# Reading a nanobody interface with a NUDIX hydrolase

The target is a NUDIX hydrolase from Burkholderiaceae.

Target sequence: MKERATVLCQRGDRILLVARPRARWVLPGGKPRRGETLRDAARRELTEETGIVCRAVRPLFQFAGGNKQHHVFVADIEASAIARPAQEIARCAWFDRQAIASIDCSRPTPFIVRRALKVLDDERYVMAYMEAMLLQAAA

Starting nanobody sequence: QVQLVESGGGLVQPRGSLRLSCAASGFTSKILMMSWYRQAPGKEREMVSTIMTGSGRINYSDSVKGRFTISRDNAKNTVYLHMNSLKPEDTAVYYCNAYTRSDNPWGQGTQVTVSS

Modelled complex:
């Protein structure tokens, strides 16, 4: 099974997708180069495909789809980040999370996005709860 | 009925190792995070380590970084705390904790004693 670094970028409630000419929408990403970690591949592919230089990436989960093992990362990007298609990419766009189901995406893409957003929503919930508990203890 | 059962505590010499286990059962809401806390005699309960169940994101308190490792067996709904390079200061009752959207139950605790 081929390894792929797959990158989720959020700006507000929108998700970045990319497409090659005449191709379905996918998350940014690609296979690692020889000797490259999947984390470094995630950062490199995001920049090569979209021009975005993220502050960091961190792993979320792995997803088996088609003939690929997706190593899914979330990228920490500036709120002002601008995506511009580069190299093999013809289009970049930011989609509302609700629109993903109606977008002509590659087969695994909607499942990866749905799972990533659920994981991130759950993390935000727990972190907000813990922060509130710490503030109450300090008061 | 929700249950968290800790095991693996005991008496150990300084610089020794232990592995604690916490088995979760009876949860109807998804567990979002599992945690280890500890309470030494005369002290407040303090966080030791946390693991997010979705991403596997891990945090450690500064006092245990580099010595303790948290891990989770997804198939068994069990979290572990691998404790290495133990010090007398690690002597405490260790508690497992789970966070869901509906509640935040605790286990009954397991005693760890590091002889001085």
């Amino acid at each position: 099974m081929k390894e792929r670094a797959t990158v989720l970028c959020q700006r507000g409630d929108r998700i970045l997708l990319v497409a090659r000419p005449r191709a379905r929408w996918v998350l940014p990403g690609g296979k690692p180069r020889r000797g490259e970690t999947l984390r470094d591949a995630a950062r490199r592919e995001l920049t090569e495909e979209t021009g975005i230089v993220c502050r960091a990436v961190r792993p979320l989960f792995q997803f088996a789809g088609g003939n690929k093992q997706h190593h899914v990362f979330v990228a920490d990007i500036e709120a002002s980040a601008i995506a511009r298609p580069a190299q093999e990419i013809a289009r970049c766009a930011w989609f509302d999370r609700q629109a993903i189901a109606s977008i002509d995406c590659s087969r695994p893409t909607p499942f990866i996005v749905r799972r990533a957003l659920k994981v991130l929503d759950d993390e935000r919930y727990v972190m907000a709860y813990m922060e509130a508990m710490l503030l109450q203890a300090a008061a | 009925q929700v249950q968290l059962v800790e095991s693996g505590g005991g008496l150990v010499q300084p610089r020794g190792s232990l592995r604690l286990s916490c088995a979760a059962s009876g949860f109807t809401s998804k567990i979002l995070m599992m945690s280890w806390y500890r309470q030494a005699p005369g002290k407040e309960r303090e966080m030791v380590s946390t693991i997010m169940t979705g991403s596997g994101r891990i945090n450690y308190s500064d006092s245990v970084k580099g010595r303790f490792t948290i891990s989770r067996d997804n198939a068994k709904n069990t979290v572990y705390l691998h404790m290495n390079s133990l010090k007398p200061e690690d002597t405490a009752v260790y508690y497992c904790n789970a966070y869901t959207r509906s509640d935040n139950p605790w286990g009954q605790g397991t005693q760890v004693t590091v002889s001085s």

The site combines a helical stretch of the target, from K118 to M130, with strand residues R58, P59 and L60. Numbering is sequential along each chain and follows no antibody scheme. All structures and binding changes here are computed predictions, not measurements.

Each trial makes one replacement in the binder and is compared with the parent sequence, the best design up to that point.

## CDR1 and the target helix

Binder L32 rests against target D122 and V126. Is the L32R variant expected to keep, gain or lose binding?

Result: It is predicted to keep it, and the parent sequence stays. The pose shifts, bringing salt bridges from binder R32 to target D121 and from binder K30 to target D13. Binder S55, however, loses its hold on target L60 and E123, so gains and losses may cancel.

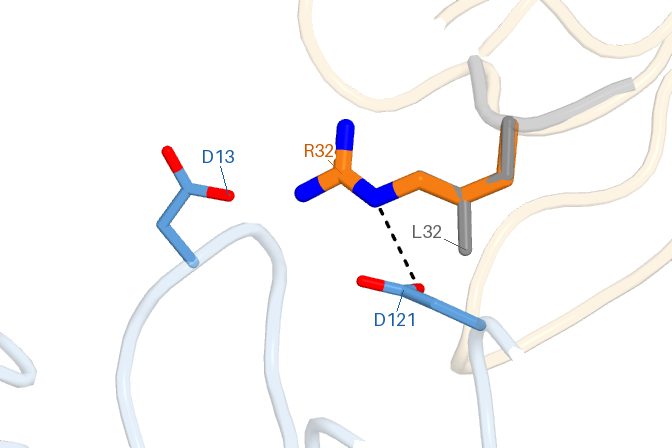
L32R near target D13 and D121, with the old binder laid onto the new pose, the old side chain gray, the new one orange and target residues blue. Each close-up shows one of several predicted models, with close polar atoms joined by dashes; a bond that most other predictions lack is treated as absent in the text.

## CDR2 between helix and strand

Binder G54 only grazes target L60 and V119. Does G54M make a weaker or stronger partner?

Result: Far weaker, by prediction, so glycine stays. The variant has no reliable modelled placement, leaving no contacts to explain the loss.

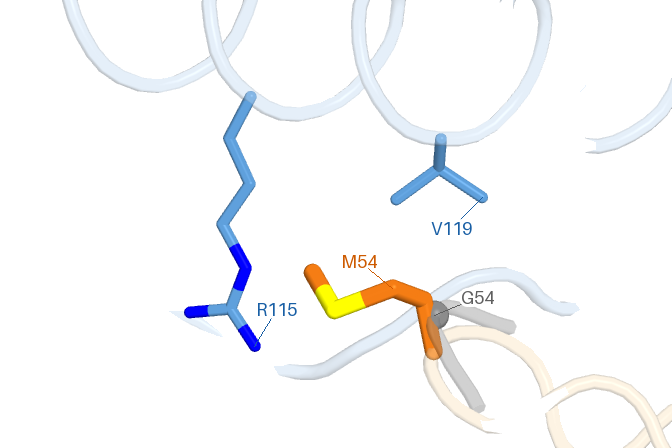
G54M beside target R115 and V119.

G54A puts just a methyl group at the same spot, near target L60 and V119. How does it compare with the parent sequence?

Result: It is expected to underperform and is set aside. The pose is again uncertain, as is the cause.

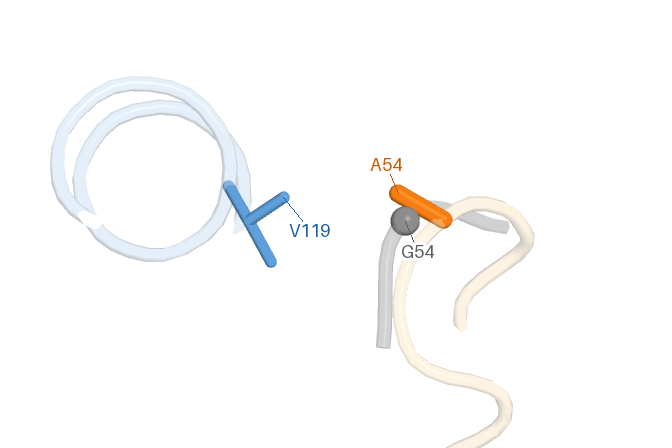
G54A beside target V119.

Binder M52 lies against target E123, V126 and M127. Is M52F likely to hurt the interaction?

Result: No, it is predicted to help greatly, and M52F joins the parent sequence. Phenylalanine meets the same residues, which suggests that a broad, rigid ring fits this surface better than a flexible chain.

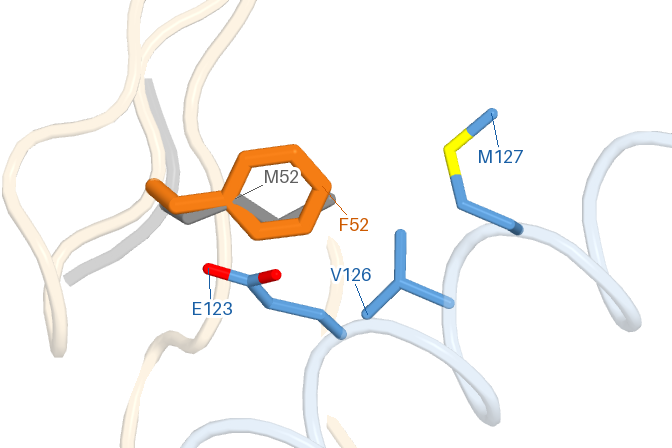
M52F with target E123, V126 and M127.

Binder R57 now forms a salt bridge with target E123 but also presses against target R58, another positive residue. Would R57W outcompete the parent sequence?

Result: Yes, it is predicted to, and R57W is carried forward. Tryptophan gives up the salt bridge but still touches target R58, plausibly offering it an aromatic face without charge repulsion. Elsewhere, binder R101 comes near the like charge of target K118.

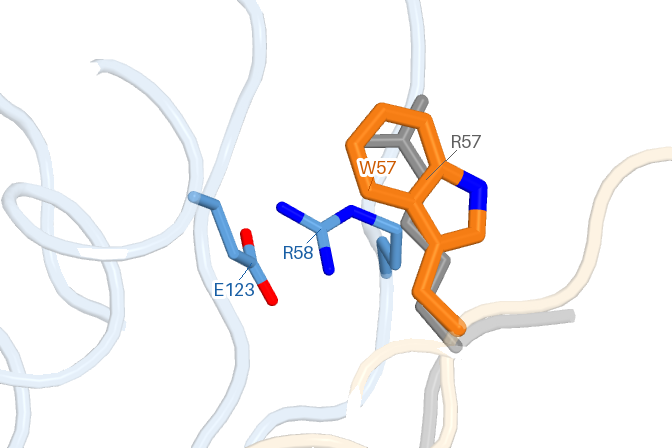
R57W with target R58 and E123.

Binder F52 contacts target E123 and V126. With W57 in place, should the reversal F52M keep, gain or lose binding?

Result: A large loss is predicted, so F52 stays. No dependable pose emerges, and the binder's new tryptophan apparently cannot make up for the missing ring.

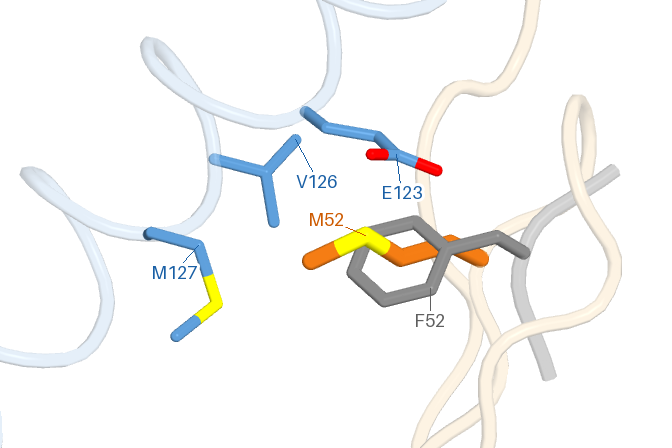
F52M with target E123, V126 and M127.

Binder W57 leans on target R58. Is the W57K variant a weaker or stronger partner?

Result: Weaker, as modelled, and W57 is retained. Lysine still reaches target R58 but puts a positive charge beside it again, which may account for the loss, along with the smaller packing surface.

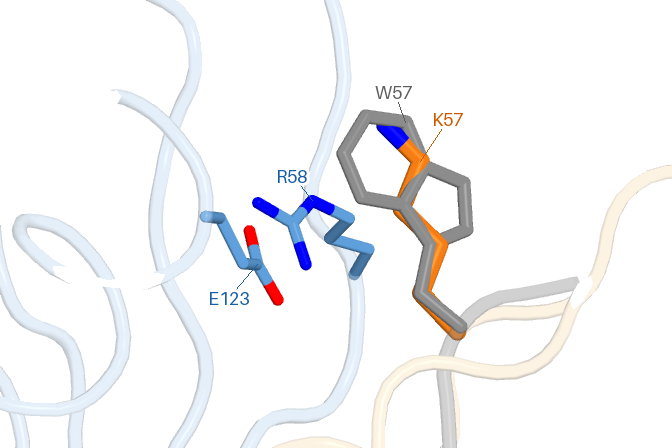
W57K with target R58 and E123.

## The CDR1 and CDR2 contact surface

Binder M33 sits on target V126 and M130. How does M33F fare against the parent sequence?

Result: It is predicted to fall far short and is dropped. The variant cannot be placed with confidence, but one possibility is that a rigid ring is too bulky here, however hydrophobic the patch.

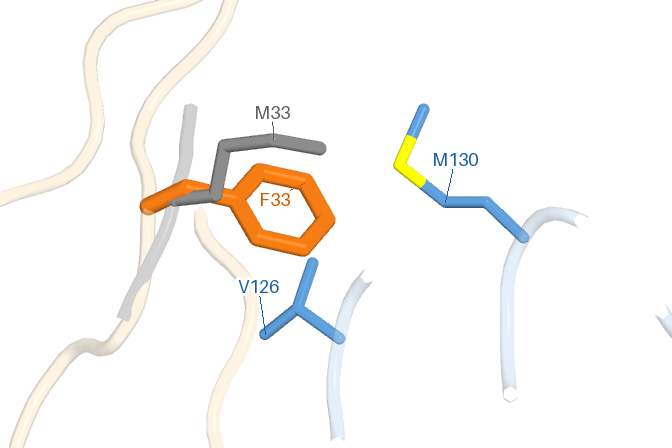
M33F with target V126 and M130.

W57D puts an acid in place of the binder ring that touches target R58. Is it likely to hurt the interaction?

Result: Yes, the predicted harm is severe, so W57 remains. There is no trustworthy pose to inspect. Since both lysine and aspartate trail tryptophan, broad packing probably matters more here than an opposite charge.

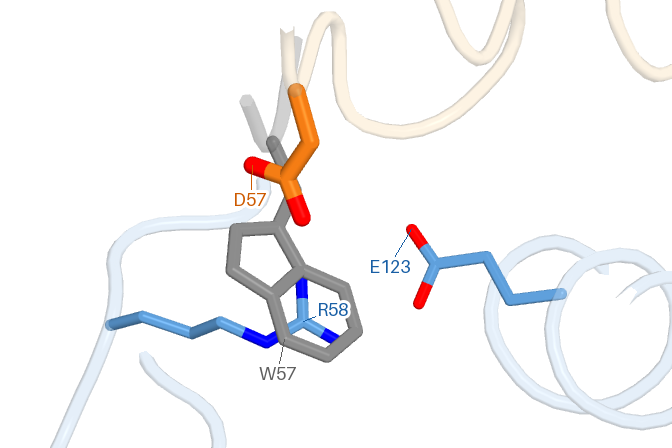
W57D with target R58 and E123.

Binder L32 touches target D122 and V126. Would L32F outcompete the parent sequence?

Result: No, it is expected to lose by a wide margin, and leucine stays. The binding geometry is unresolved. Arginine is tolerated in the starting design, so the trouble may be the ring's width and stiffness more than its length.

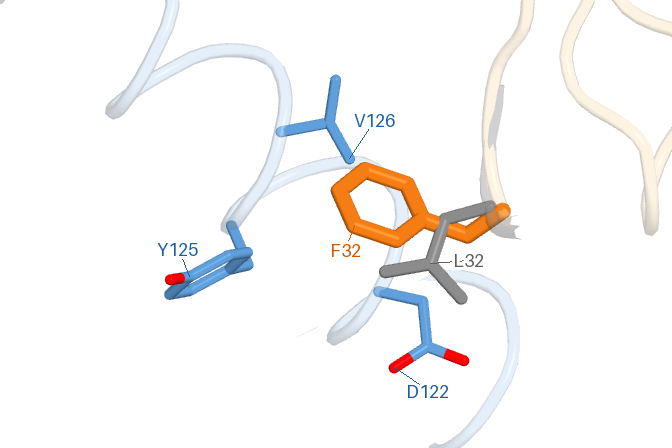
L32F laid onto the earlier design's pose, with target D122, Y125 and V126.

F52L exchanges the binder ring on target E123 and V126 for a smaller, branched hydrophobic group. Should it keep, gain or lose binding?

Result: The computed binding falls sharply, and F52 is kept. No convincing pose is found, but with methionine also inferior, hydrophobicity alone seems insufficient here.

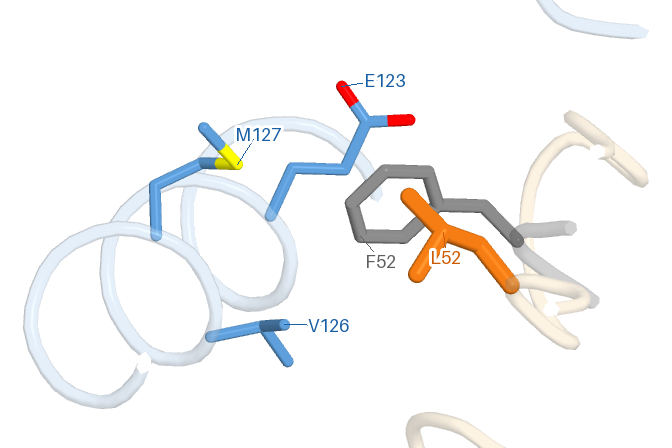
F52L with target E123, V126 and M127.

## The three loops along the helix

In CDR3, binder Y99 lies over target V126, Y129 and M130. Does Y99I make a weaker or stronger partner?

Result: Stronger, by prediction, and Y99I enters the parent sequence. Isoleucine keeps those contacts, while binder L32 gains contact with target Y125 and binder N104 forms a hydrogen bond to target Y129. The smaller side chain may let its neighbours settle closer to the helix.

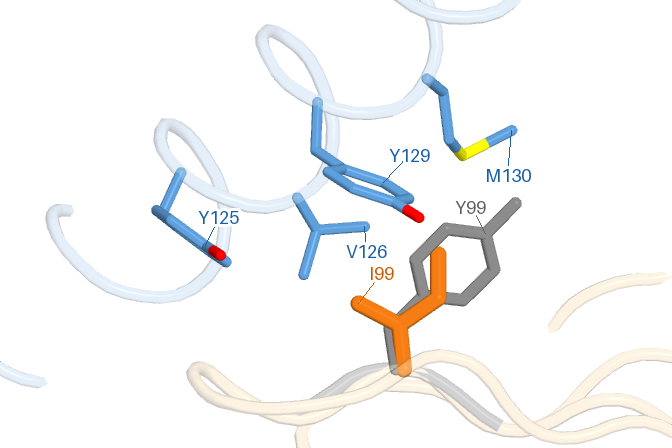
Y99I with target Y125, V126, Y129 and M130.

Binder M33 still meets target V126 and M130. How does M33L compare with the parent sequence?

Result: It is predicted to match it, so methionine stays. Leucine touches the same residues. Taken with M33F, this suggests that the position suits a medium-sized, nonaromatic hydrophobic side chain.

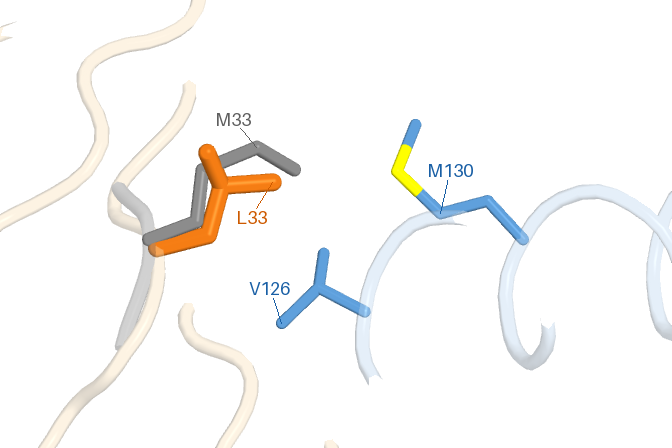
M33L with target V126 and M130.

Binder F52 remains against target E123 and V126. Now that the binder carries I99, is F52M likely to hurt?

Result: Yes, weaker binding is expected, and F52 is retained. The loss is smaller than before, and methionine has a defined place on target E123, V126 and M127, while binder K30 gains a salt bridge to target D122. Touching more residues apparently does not replace the fit of the ring.

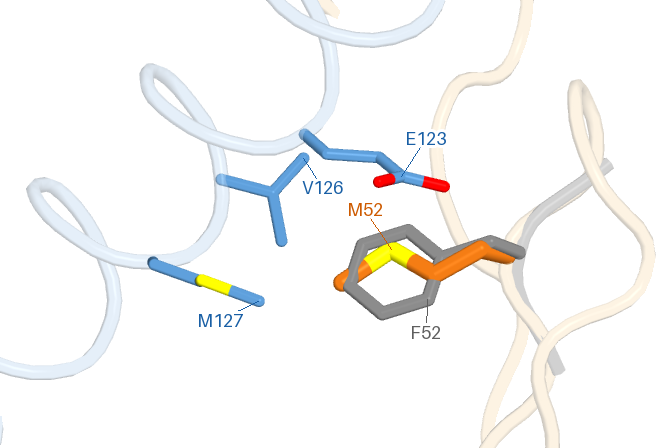
F52M in the I99 binder, with target E123, V126 and M127.

Binder L32 now contacts target D122, Y125 and V126. Would L32I outcompete the parent sequence?

Result: Plausibly not; they are evenly matched in the prediction, and leucine stays. Isoleucine loses target Y125, but binder K30 forms a salt bridge with target D122, and binder R101 hydrogen-bonds to the backbone of target D121. These changes may offset one another.

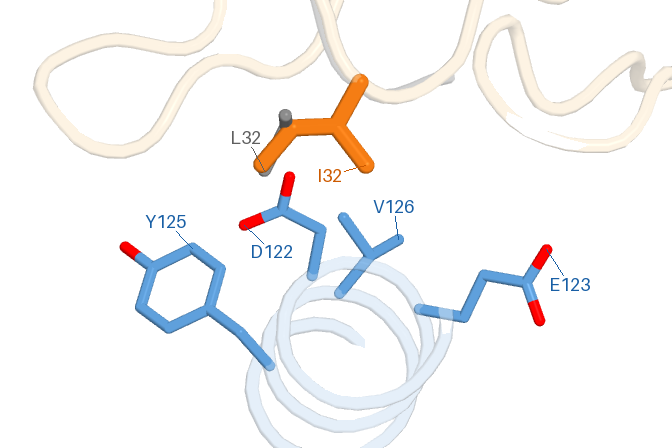
L32I with target D122, E123, Y125 and V126.

Binder G54 makes only faint contact with target L60 and V119. Is G54R expected to keep, gain or lose binding?

Result: It is predicted to keep it, leaving the parent sequence unchanged. Arginine lies against target V119, and binder W57 gains contact with target E123. A large side chain can evidently fit. The contacts do not explain why alanine and methionine fare worse, though those trials use an earlier parent sequence.

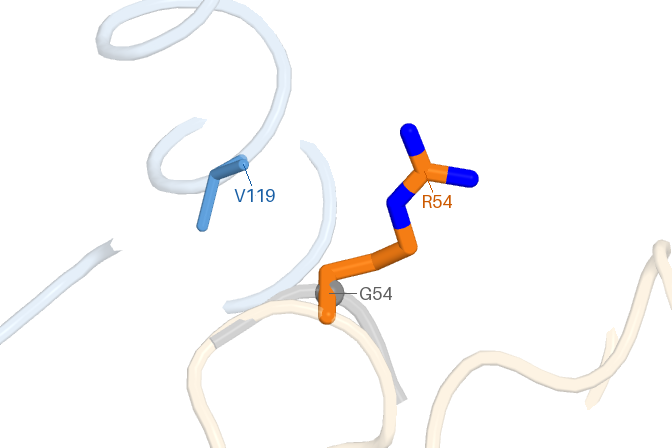
G54R beside target V119.

## The interface as a whole

The best design carries M52F, R57W and Y99I. Its modelled interface is confident, and it is predicted to bind far better than the starting nanobody.

Final sequence: QVQLVESGGGLVQPRGSLRLSCAASGFTSKILMMSWYRQAPGKEREMVSTIFTGSGWINYSDSVKGRFTISRDNAKNTVYLHMNSLKPEDTAVYYCNAITRSDNPWGQGTQVTVSS

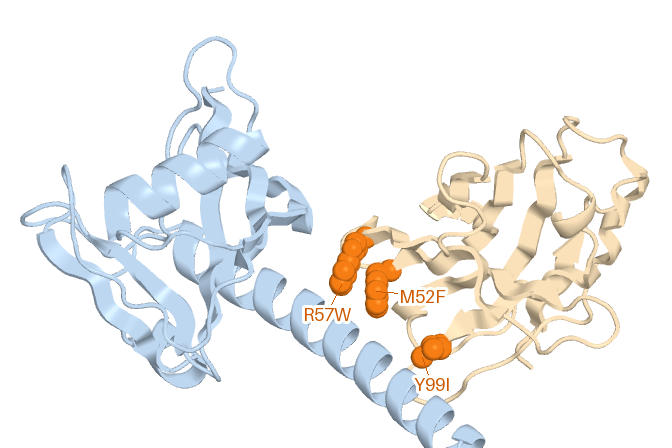
The final complex, with the target pale blue, the binder pale orange and the side chains from M52F, R57W and Y99I as orange spheres.

The predictions favor a binder that surrounds target V126 with well-fitted hydrophobic side chains. Binder position 52 prefers phenylalanine to methionine or leucine. The other positions around V126 do better without the rings tried there: leucine or isoleucine suits binder 32, methionine or leucine suits 33, and isoleucine suits 99.

Beside target R58, the predictions favor tryptophan at binder 57. Polar contacts complete the modelled interface, from binder S55 to target E123, binder R101 to target D122 and Y125, and binder N104 to target Y129, although no trial tests them directly.

The choices predicted to be worth avoiding are phenylalanine at binder 32 or 33, loss of the ring at 52, and a charge of either sign at 57. At binder 54, no replacement tried improves on glycine, and only arginine matches it.